# Fitting a minibinder to a charged face of a Bacteroidales hemagglutinin

A surface rich in charged and polar side chains is already well served by water, and a binder has to make up for the water it displaces. This site on a Bacteroidales hemagglutinin poses that problem across several helices and a loop, where arginines, lysines and acidic residues lie among small nonpolar patches.

The target sequence, possibly a single domain of the protein: MANYSEVGFGAKLRKAQDLVHYIGQFDGYNPPRPEESIGGMNDLLNQIIASNAEVVHMQQLYKGAVTKRIQMYHDADLSIMRLLPSISGAVEAQFGKDSLELESIKAYIKKMRSIRVPKAPKDPTIEPETKTISRSEQSFGSLIQSFNNIITILNELTGYNPSNTKLTVDSLKTLSQEATNLNNLVAKYISDLKTVKAKRLALYENLHDRVQRIKAYVKAQYGYSSEQYKMIKGLLV

The starting minibinder, 81 residues long: MYKVRRLKGKNLEDLVKKYEKYLKEKGYNYYIEEGEDIVLFLIYDEKKDEFMTAIFKIKDGKPIARIYNEEGNLKEEMIYE

Co-folded model of the target and the binder:
Amino acid sequence: MANYSEVGFGAKLRKAQDLVHYIGQFDGYNPPRPEESIGGMNDLLNQIIASNAEVVHMQQLYKGAVTKRIQMYHDADLSIMRLLPSISGAVEAQFGKDSLELESIKAYIKKMRSIRVPKAPKDPTIEPETKTISRSEQSFGSLIQSFNNIITILNELTGYNPSNTKLTVDSLKTLSQEATNLNNLVAKYISDLKTVKAKRLALYENLHDRVQRIKAYVKAQYGYSSEQYKMIKGLLV
Amino acid sequence: MYKVRRLKGKNLEDLVKKYEKYLKEKGYNYYIEEGEDIVLFLIYDEKKDEFMTAIFKIKDGKPIARIYNEEGNLKEEMIYE
């Protein structure tokens, strides 16, 4: 989903492109640093365009990994959470309703289902979105840890040999590894997304600095009352 | 046994925003995971000490939502109209 800050970055880029177009028409434009030359500004704008594309690309990878994780843990018919009743049923069928084996498995299933969403911070100045992301990674980490405990117990149960091959210890271990890989992949993409967003922000901060220098130079070179200065002084980048 | 509700809205984003607003107004603790054409809510009702899962997704070109209780049973389905 698009967010408010993405719209702001696009608007700033468009204004900067306008500014470069205007200064490109100024006779005698020769700023003190090559960074504010037409070539220097075009180079920075190209880096910004590439950076915006990189952020979009990384957002798409992140969303795709999250989709796969939702499917593997929760939504798919053979997801971890939807397999739990079948695992419990297989243990009950082999060991009986009142068995210690079933009681043990049910305890971990209850733990997995009662994994509490951490409370929102009571301090209203703390950003809830940051806490929500942290709770997300903790929740999936706790789920896979509990699932692995179930697999360990099943692996030690003599006689647990369900005919449904999706419930065998080997199949559950494979699912657990794939789910762990998705947790790691999502965590990696979160980190990568933060990195590319920080790089983009630094480029826009550089752009802001250069625009301020250009305005100062144009005011000095052409005059406070010049048409050149009037053309650019109101462009907020 | 589950309840089917028909909702007004044109897309997944609108349904998710409305549901999040509802959860905030009711004071639920919740966590959201947003994927490609799928959104997960993990929900805790402190007053009832109950967990819920809500999955919003596109099915057959239409947005739907499914609400599951803490036992994993489907309790409610929301269908776009």
């Amino acid at each position: 989903m698009a967010n408010y800050s993405e719209v702001g970055f696009g608007a700033k880029l468009r204004k900067a492109q306008d500014l470069v177009h205007y200064i490109g028409q100024f006779d005698g434009y020769n700023p003190p640093r090559p960074e504010e030359s037409i070539g220097g500004m075009n180079d920075l704008l190209n880096q910004i365009i590439a950076s915006n594309a990189e952020v979009v690309h990384m957002q798409q990878l992140y969303k795709g990994a999250v989709t796969k994780r939702i499917q593997m843990y929760h939504d798919a018919d053979l997801s971890i959470m939807r397999l739990l009743p079948s695992i419990s049923g297989a243990v009950e069928a082999q060991f009986g309703k009142d068995s210690l084996e079933l009681e043990s498995i049910k305890a971990y299933i209850k733990k997995m289902r009662s994994i509490r969403v951490p409370k929102a911070p009571k301090d209203p100045t703390i950003e809830p979105e940051t806490k929500t992301i942290s709770r997300s990674e903790q929740s999936f980490g706790s789920l896979i840890q509990s699932f692995n405990n179930i697999i360990t117990i099943l692996n030690e149960l003599t006689g647990y040999n369900p005919s449904n091959t999706k419930l065998t210890v080997d199949s559950l271990k494979t699912l657990s590894q794939e789910a762990t890989n998705l947790n790691n992949l999502v965590a990696k993409y979160i980190s990568d997304l933060k990195t590319v967003k920080a790089k983009r922000l630094a480029l826009y901060e550089n752009l802001h600095d250069r625009v301020q220098r250009i305005k100062a130079y144009v005011k000095a070179q052409y005059g406070y009352s010049s048409e050149q200065y009037k053309m650019i002084k109101g462009l907020l980048v | 046994m589950y309840k089917v509700r028909r909702l007004k809205g044109k897309n997944l984003e609108d349904l998710v925003k409305k549901y999040e607003k509802y959860l905030k107004e009711k004071g639920y603790n919740y966590y959201i995971e947003e994927g490609e054409d799928i959104v997960l809510f993990l929900i805790y009702d402190e007053k009832k000490d109950e967990f819920m899962t809500a999955i919003f997704k596109i099915k057959d070109g239409k947005p739907i939502a499914r609400i599951y209780n803490e036992e994993g049973n489907l309790k409610e389905e929301m269908i776009y109209e």

Every structure and outcome here reflects a computational prediction of the interface, with nothing measured at the bench. Each design makes one change to the template, meaning the best design so far.

## Strands 2 and 4

Y31I is predicted to be strongly advantageous and becomes the template. On the binder's second strand, Tyr31 rests against target Thr132 and Ser136 and hydrogen bonds to the serine. Isoleucine gives up that bond and lies against target Val117, Arg135 and Ser136, while binder Asn29 gains a hydrogen bond to Arg135. A compact, branched side chain suits a strand and may let this one settle closer.

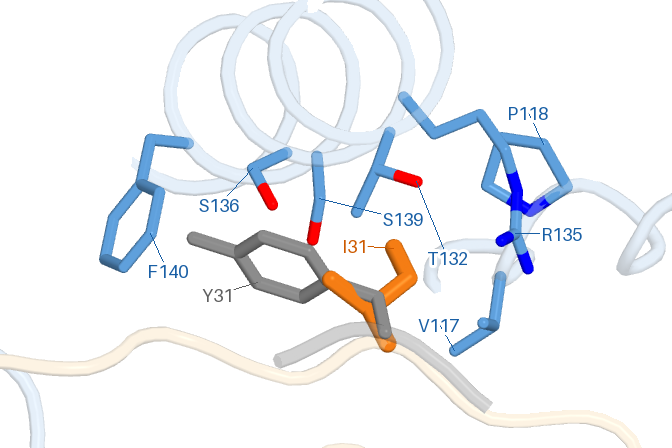
Y31I, with the old side chain in gray, the new one in orange and target residues, including Val117, Arg135 and Ser136, in blue. Here and below, any dashes link polar atoms that lie close in one sampled model; some don't hold up in repeat predictions, and the text doesn't count them.

On strand 4, K57I is predicted to be severely damaging. Lys57 forms a salt bridge with target Asp75, which isoleucine cannot do. The variant has no reliable placement on the target, so the missing charge pair is a likely cause rather than a visible one.

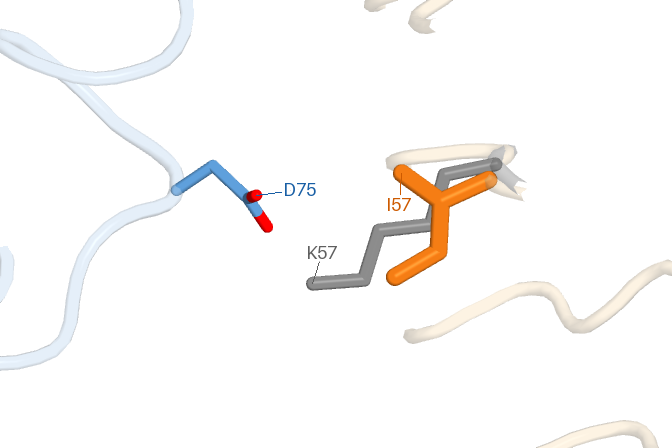
K57I laid onto the template's pose, beside target Asp75.

The prediction for E36D is also very damaging. Binder Glu36 sits in a loop and hydrogen bonds through its backbone to target Thr67. Aspartate keeps both backbone and charge, yet no dependable complex emerges, and the old contact does not explain why.

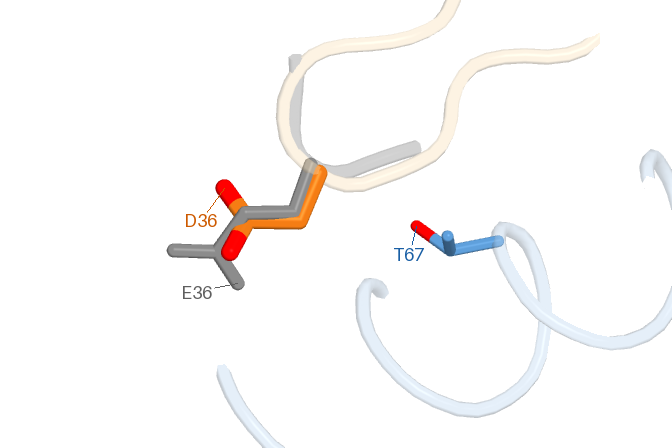
E36D overlaid on the template's pose, with target Thr67.

## Loop position 71, helix 1 and strand 2

E71N is predicted to do heavy damage, leaving the binder's position uncertain. The backbone of binder Glu71 hydrogen bonds to target Arg113. Asparagine could do the same, so the loss may come from removing a negative charge near that arginine.

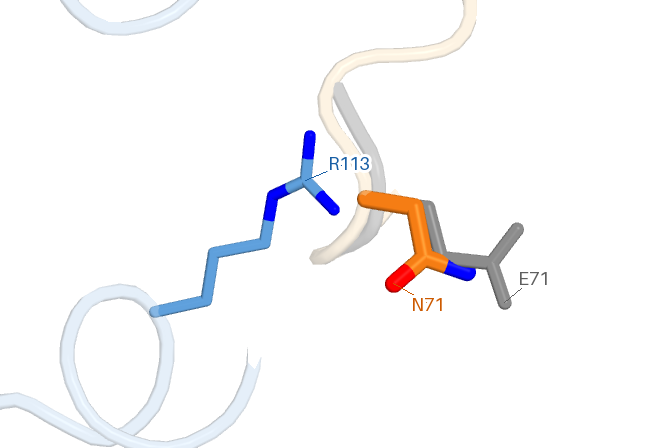
E71N placed on the template's pose, near target Arg113.

In the binder's first helix, K24I is predicted to be highly damaging. Lys24 has no consistent contact with the target, and the variant cannot be placed with confidence. The contacts offer no explanation.

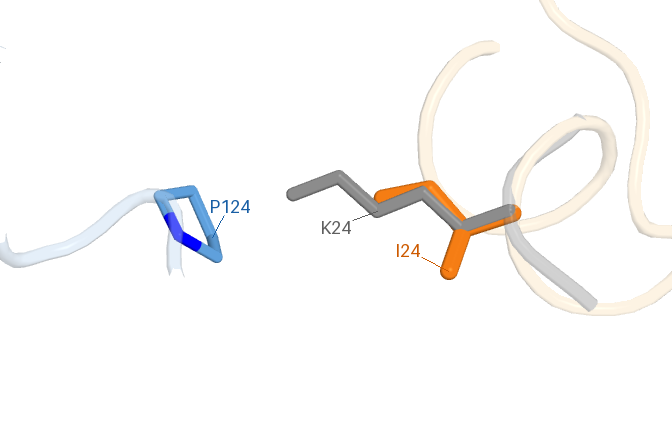
K24I superimposed on the template's pose, with target Pro124.

I31E comes out as strongly damaging in the prediction, with no trustworthy arrangement of the complex. Ile31 nestles against target Val117, Arg135 and Ser136. Glutamate might seem a good partner for the arginine, but partly burying a charge beside the valine probably costs more than it returns.

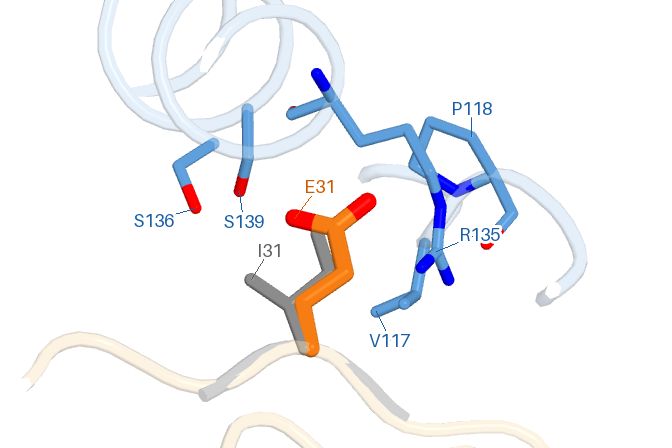
I31E laid onto the template's pose, among target Val117, Arg135 and Ser136.

## The loops at positions 36 and 70 to 72

G72Y is predicted to be highly advantageous, and it joins Y31I in the template. Gly72 only grazes target Arg82 and Arg113. Tyrosine reaches target His74, Met81 and Arg82 and hydrogen bonds to the histidine, while binder Glu70 and Glu71 come to rest against Arg113. The ring apparently covers unused surface, outweighing the contacts that binder Ile31 loses with target Val117 and Ser136.

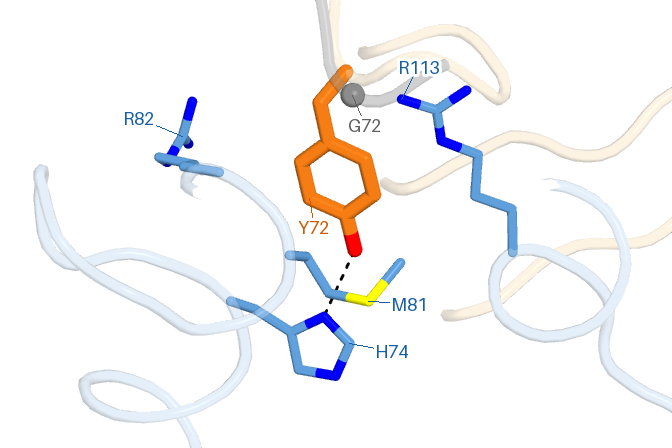
G72Y with target His74, Met81, Arg82 and Arg113.

E36N is predicted to be tolerated, with little difference either way, so the template keeps Glu36. Asparagine preserves the backbone bond to target Thr67 and also touches target Lys63. Here neither a negative charge nor glutamate's length seems necessary. Aspartate's trouble on an earlier template may come from holding a charge so close to the backbone.

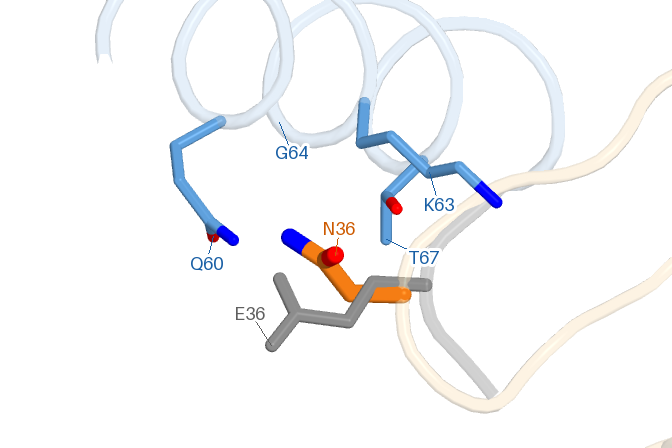
E36N with target Gln60, Lys63, Gly64 and Thr67.

For E70Q, the predicted effect is severely damaging. Glu70 leans on target Arg113, whereas glutamine hardly meets it, and binder Glu71 loses its contact there too. Glutamate and glutamine are nearly the same size, which points to charge as what draws this loop toward the arginine.

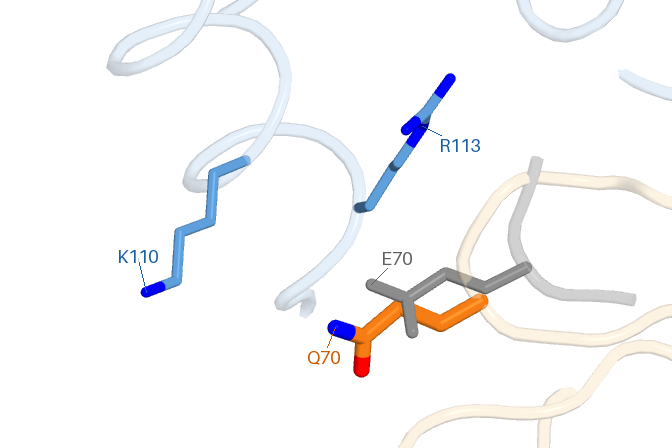
E70Q near target Lys110 and Arg113.

Y72F is predicted to be very damaging. Phenylalanine still covers target His74, Met81 and Arg82, and adds Arg113, but the hydrogen bond to His74 is gone. Binder Asn29 and Tyr30 also lose their bonds to target Arg135, and binder Tyr68 slips off Arg82. The tyrosine hydroxyl may help set the angle of the whole binder.

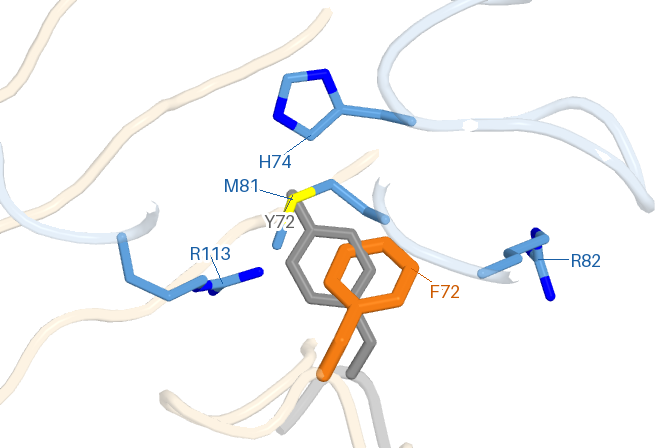
Y72F with target His74, Met81, Arg82 and Arg113.

With E70T, the prediction is again heavily damaging. Short, neutral threonine only brushes target Arg113, where glutamate sat against it. Binder Leu42 loses target His74 and binder Asn29 loses its bond to target Arg135. Contacts gained elsewhere do not appear to compensate, which fits a preference for glutamate's charge.

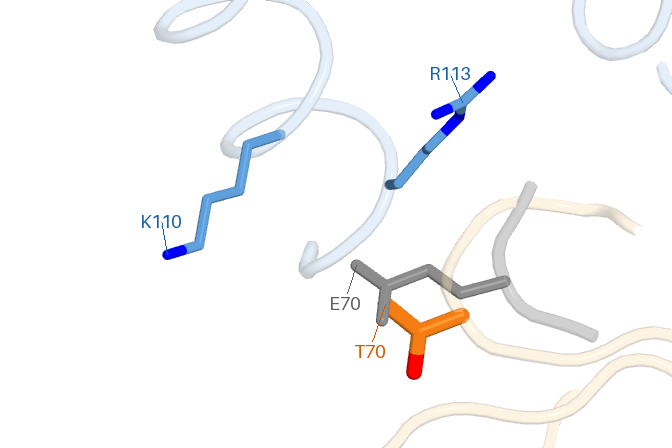
E70T near target Lys110 and Arg113.

## The sheet and its neighboring loops

F51N is predicted to be advantageous and is carried into the template. On strand 4, Phe51 simply lies against target Ser114. Asparagine hydrogen bonds to the backbone of target Arg113 and Ile115, and both bonds to and touches target Arg116. Binder Asn29 also gains a bond to the backbone of target Val117. An amide can donate and accept hydrogen bonds, which likely suits this exposed backbone better than a ring does.

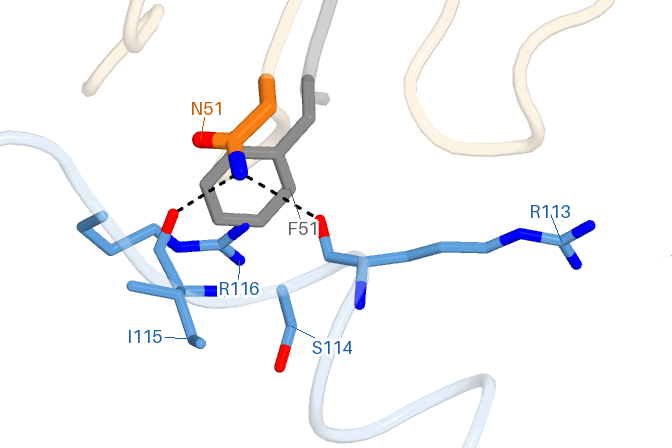
F51N with target Arg113, Ser114, Ile115 and Arg116.

On strand 3, I38Q is predicted to be strongly damaging. Ile38 fits against target Thr67, Ile70 and Asp75. Glutamine trades the Ile70 contact for hydrogen bonds to target Gln71 and Asp75, but the binder shifts, and its Asn29 and Tyr30 lose their bonds to target Arg135. New local bonds seem a poor exchange for a nonpolar fit that keeps the sheet aligned.

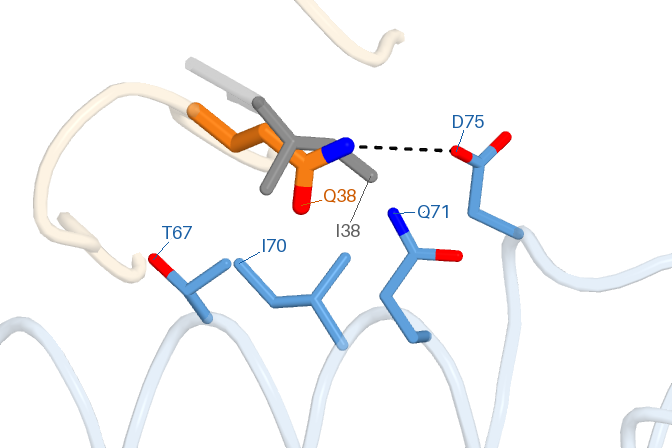
I38Q with target Thr67, Ile70, Gln71 and Asp75.

Made on the current template, E70Q is once more predicted to be severely damaging. Glu70 now touches target Arg113 and Ser114 and forms a salt bridge with target Arg116. Glutamine offers only a hydrogen bond to Ser114. Binder Asp49 also lets go of Arg116, and binder Asn51 loses its bond to the Arg113 backbone, suggesting that the charge supports a wider network.

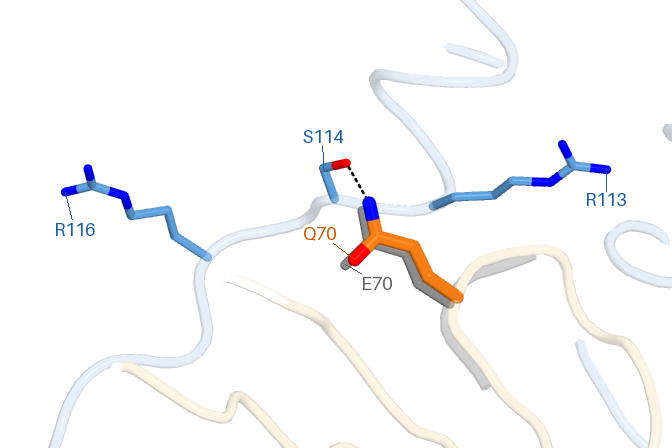
E70Q with target Arg113, Ser114 and Arg116.

## Around the target's Lys119 and Ile70

E46Y is predicted to be tolerated, leaving the design about level and the template unchanged. Glu46, in a binder loop, forms a salt bridge with target Lys119, while tyrosine finds no lasting partner. That bridge probably adds little, as is common for charge pairs exposed to water.

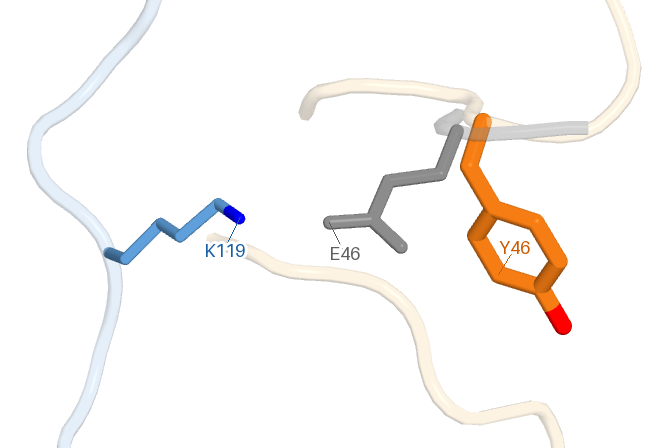
E46Y beside target Lys119.

The prediction for N29D is neutral, and this tolerated change is not kept. Asn29 hydrogen bonds to target Arg135 and to the backbone of target Val117 and Pro118. Aspartate still touches Val117 and forms a salt bridge with Arg135, but loses the backbone bonds, while binder Glu46 loses its bridge to target Lys119. Gains and losses seem to cancel.

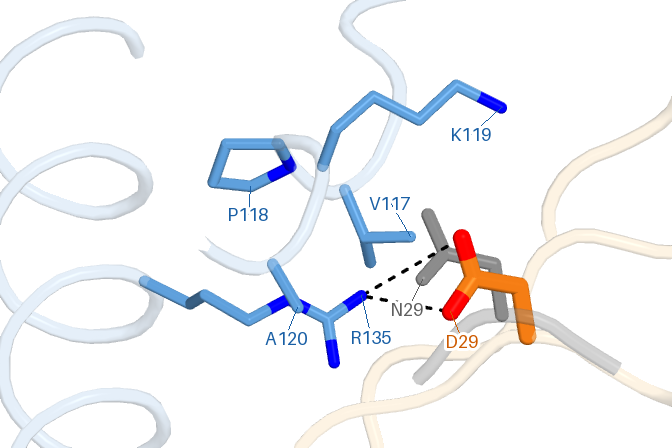
N29D with target Val117, Pro118, Lys119 and Arg135.

I38F is predicted to be highly damaging. Phenylalanine retains isoleucine's contacts with target Thr67, Ile70 and Asp75 and adds Gln71, so the contacts do not account for the result. Together with glutamine's outcome, it suggests that isoleucine's compact, branched shape matters.

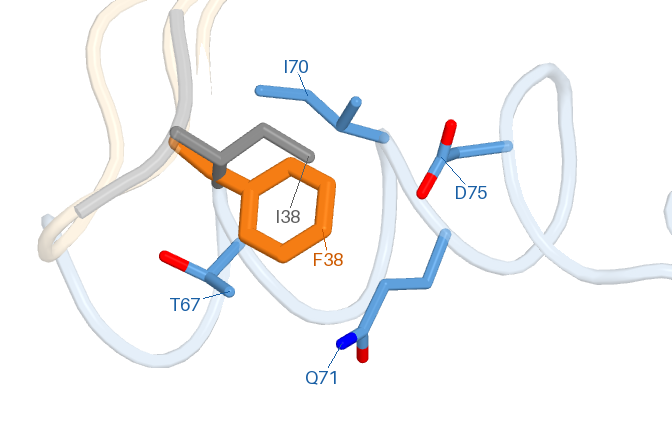
I38F with target Thr67, Ile70, Gln71 and Asp75.

## The whole interface

The best design is Y31I/F51N/G72Y, a combination predicted to be strongly advantageous relative to the start.

Its sequence: MYKVRRLKGKNLEDLVKKYEKYLKEKGYNYIIEEGEDIVLFLIYDEKKDENMTAIFKIKDGKPIARIYNEEYNLKEEMIYE

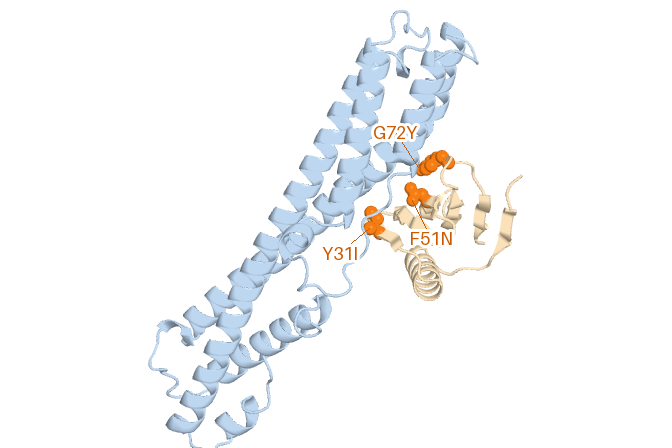
The final complex, with the target in pale blue, the binder in pale orange and the side chains changed by Y31I/F51N/G72Y as orange spheres.

The predictions favor compact nonpolar side chains on the binder's sheet, with Ile31 against target Val117 and Arg135, and Ile38 against target Thr67 and Ile70. At binder position 72 they favor tyrosine, hydroxyl included, across target His74, Met81 and Arg82. At position 51 they favor a small amide that can bond to the target's backbone.

Among the charges, they favor keeping binder Lys57 opposite target Asp75, and binder Glu70 and Glu71 by the target's stretch from Arg113 to Arg116. There is more latitude at binder positions 29, 36 and 46, which accept aspartate, asparagine and tyrosine respectively.

On the binder, the predictions argue against glutamate at 31, aspartate at 36, longer or bulkier residues at 38, phenylalanine at 72 and neutral replacements at 57, 70 or 71. They also disfavor isoleucine at 24, even though the lysine there makes no steady contact with the target.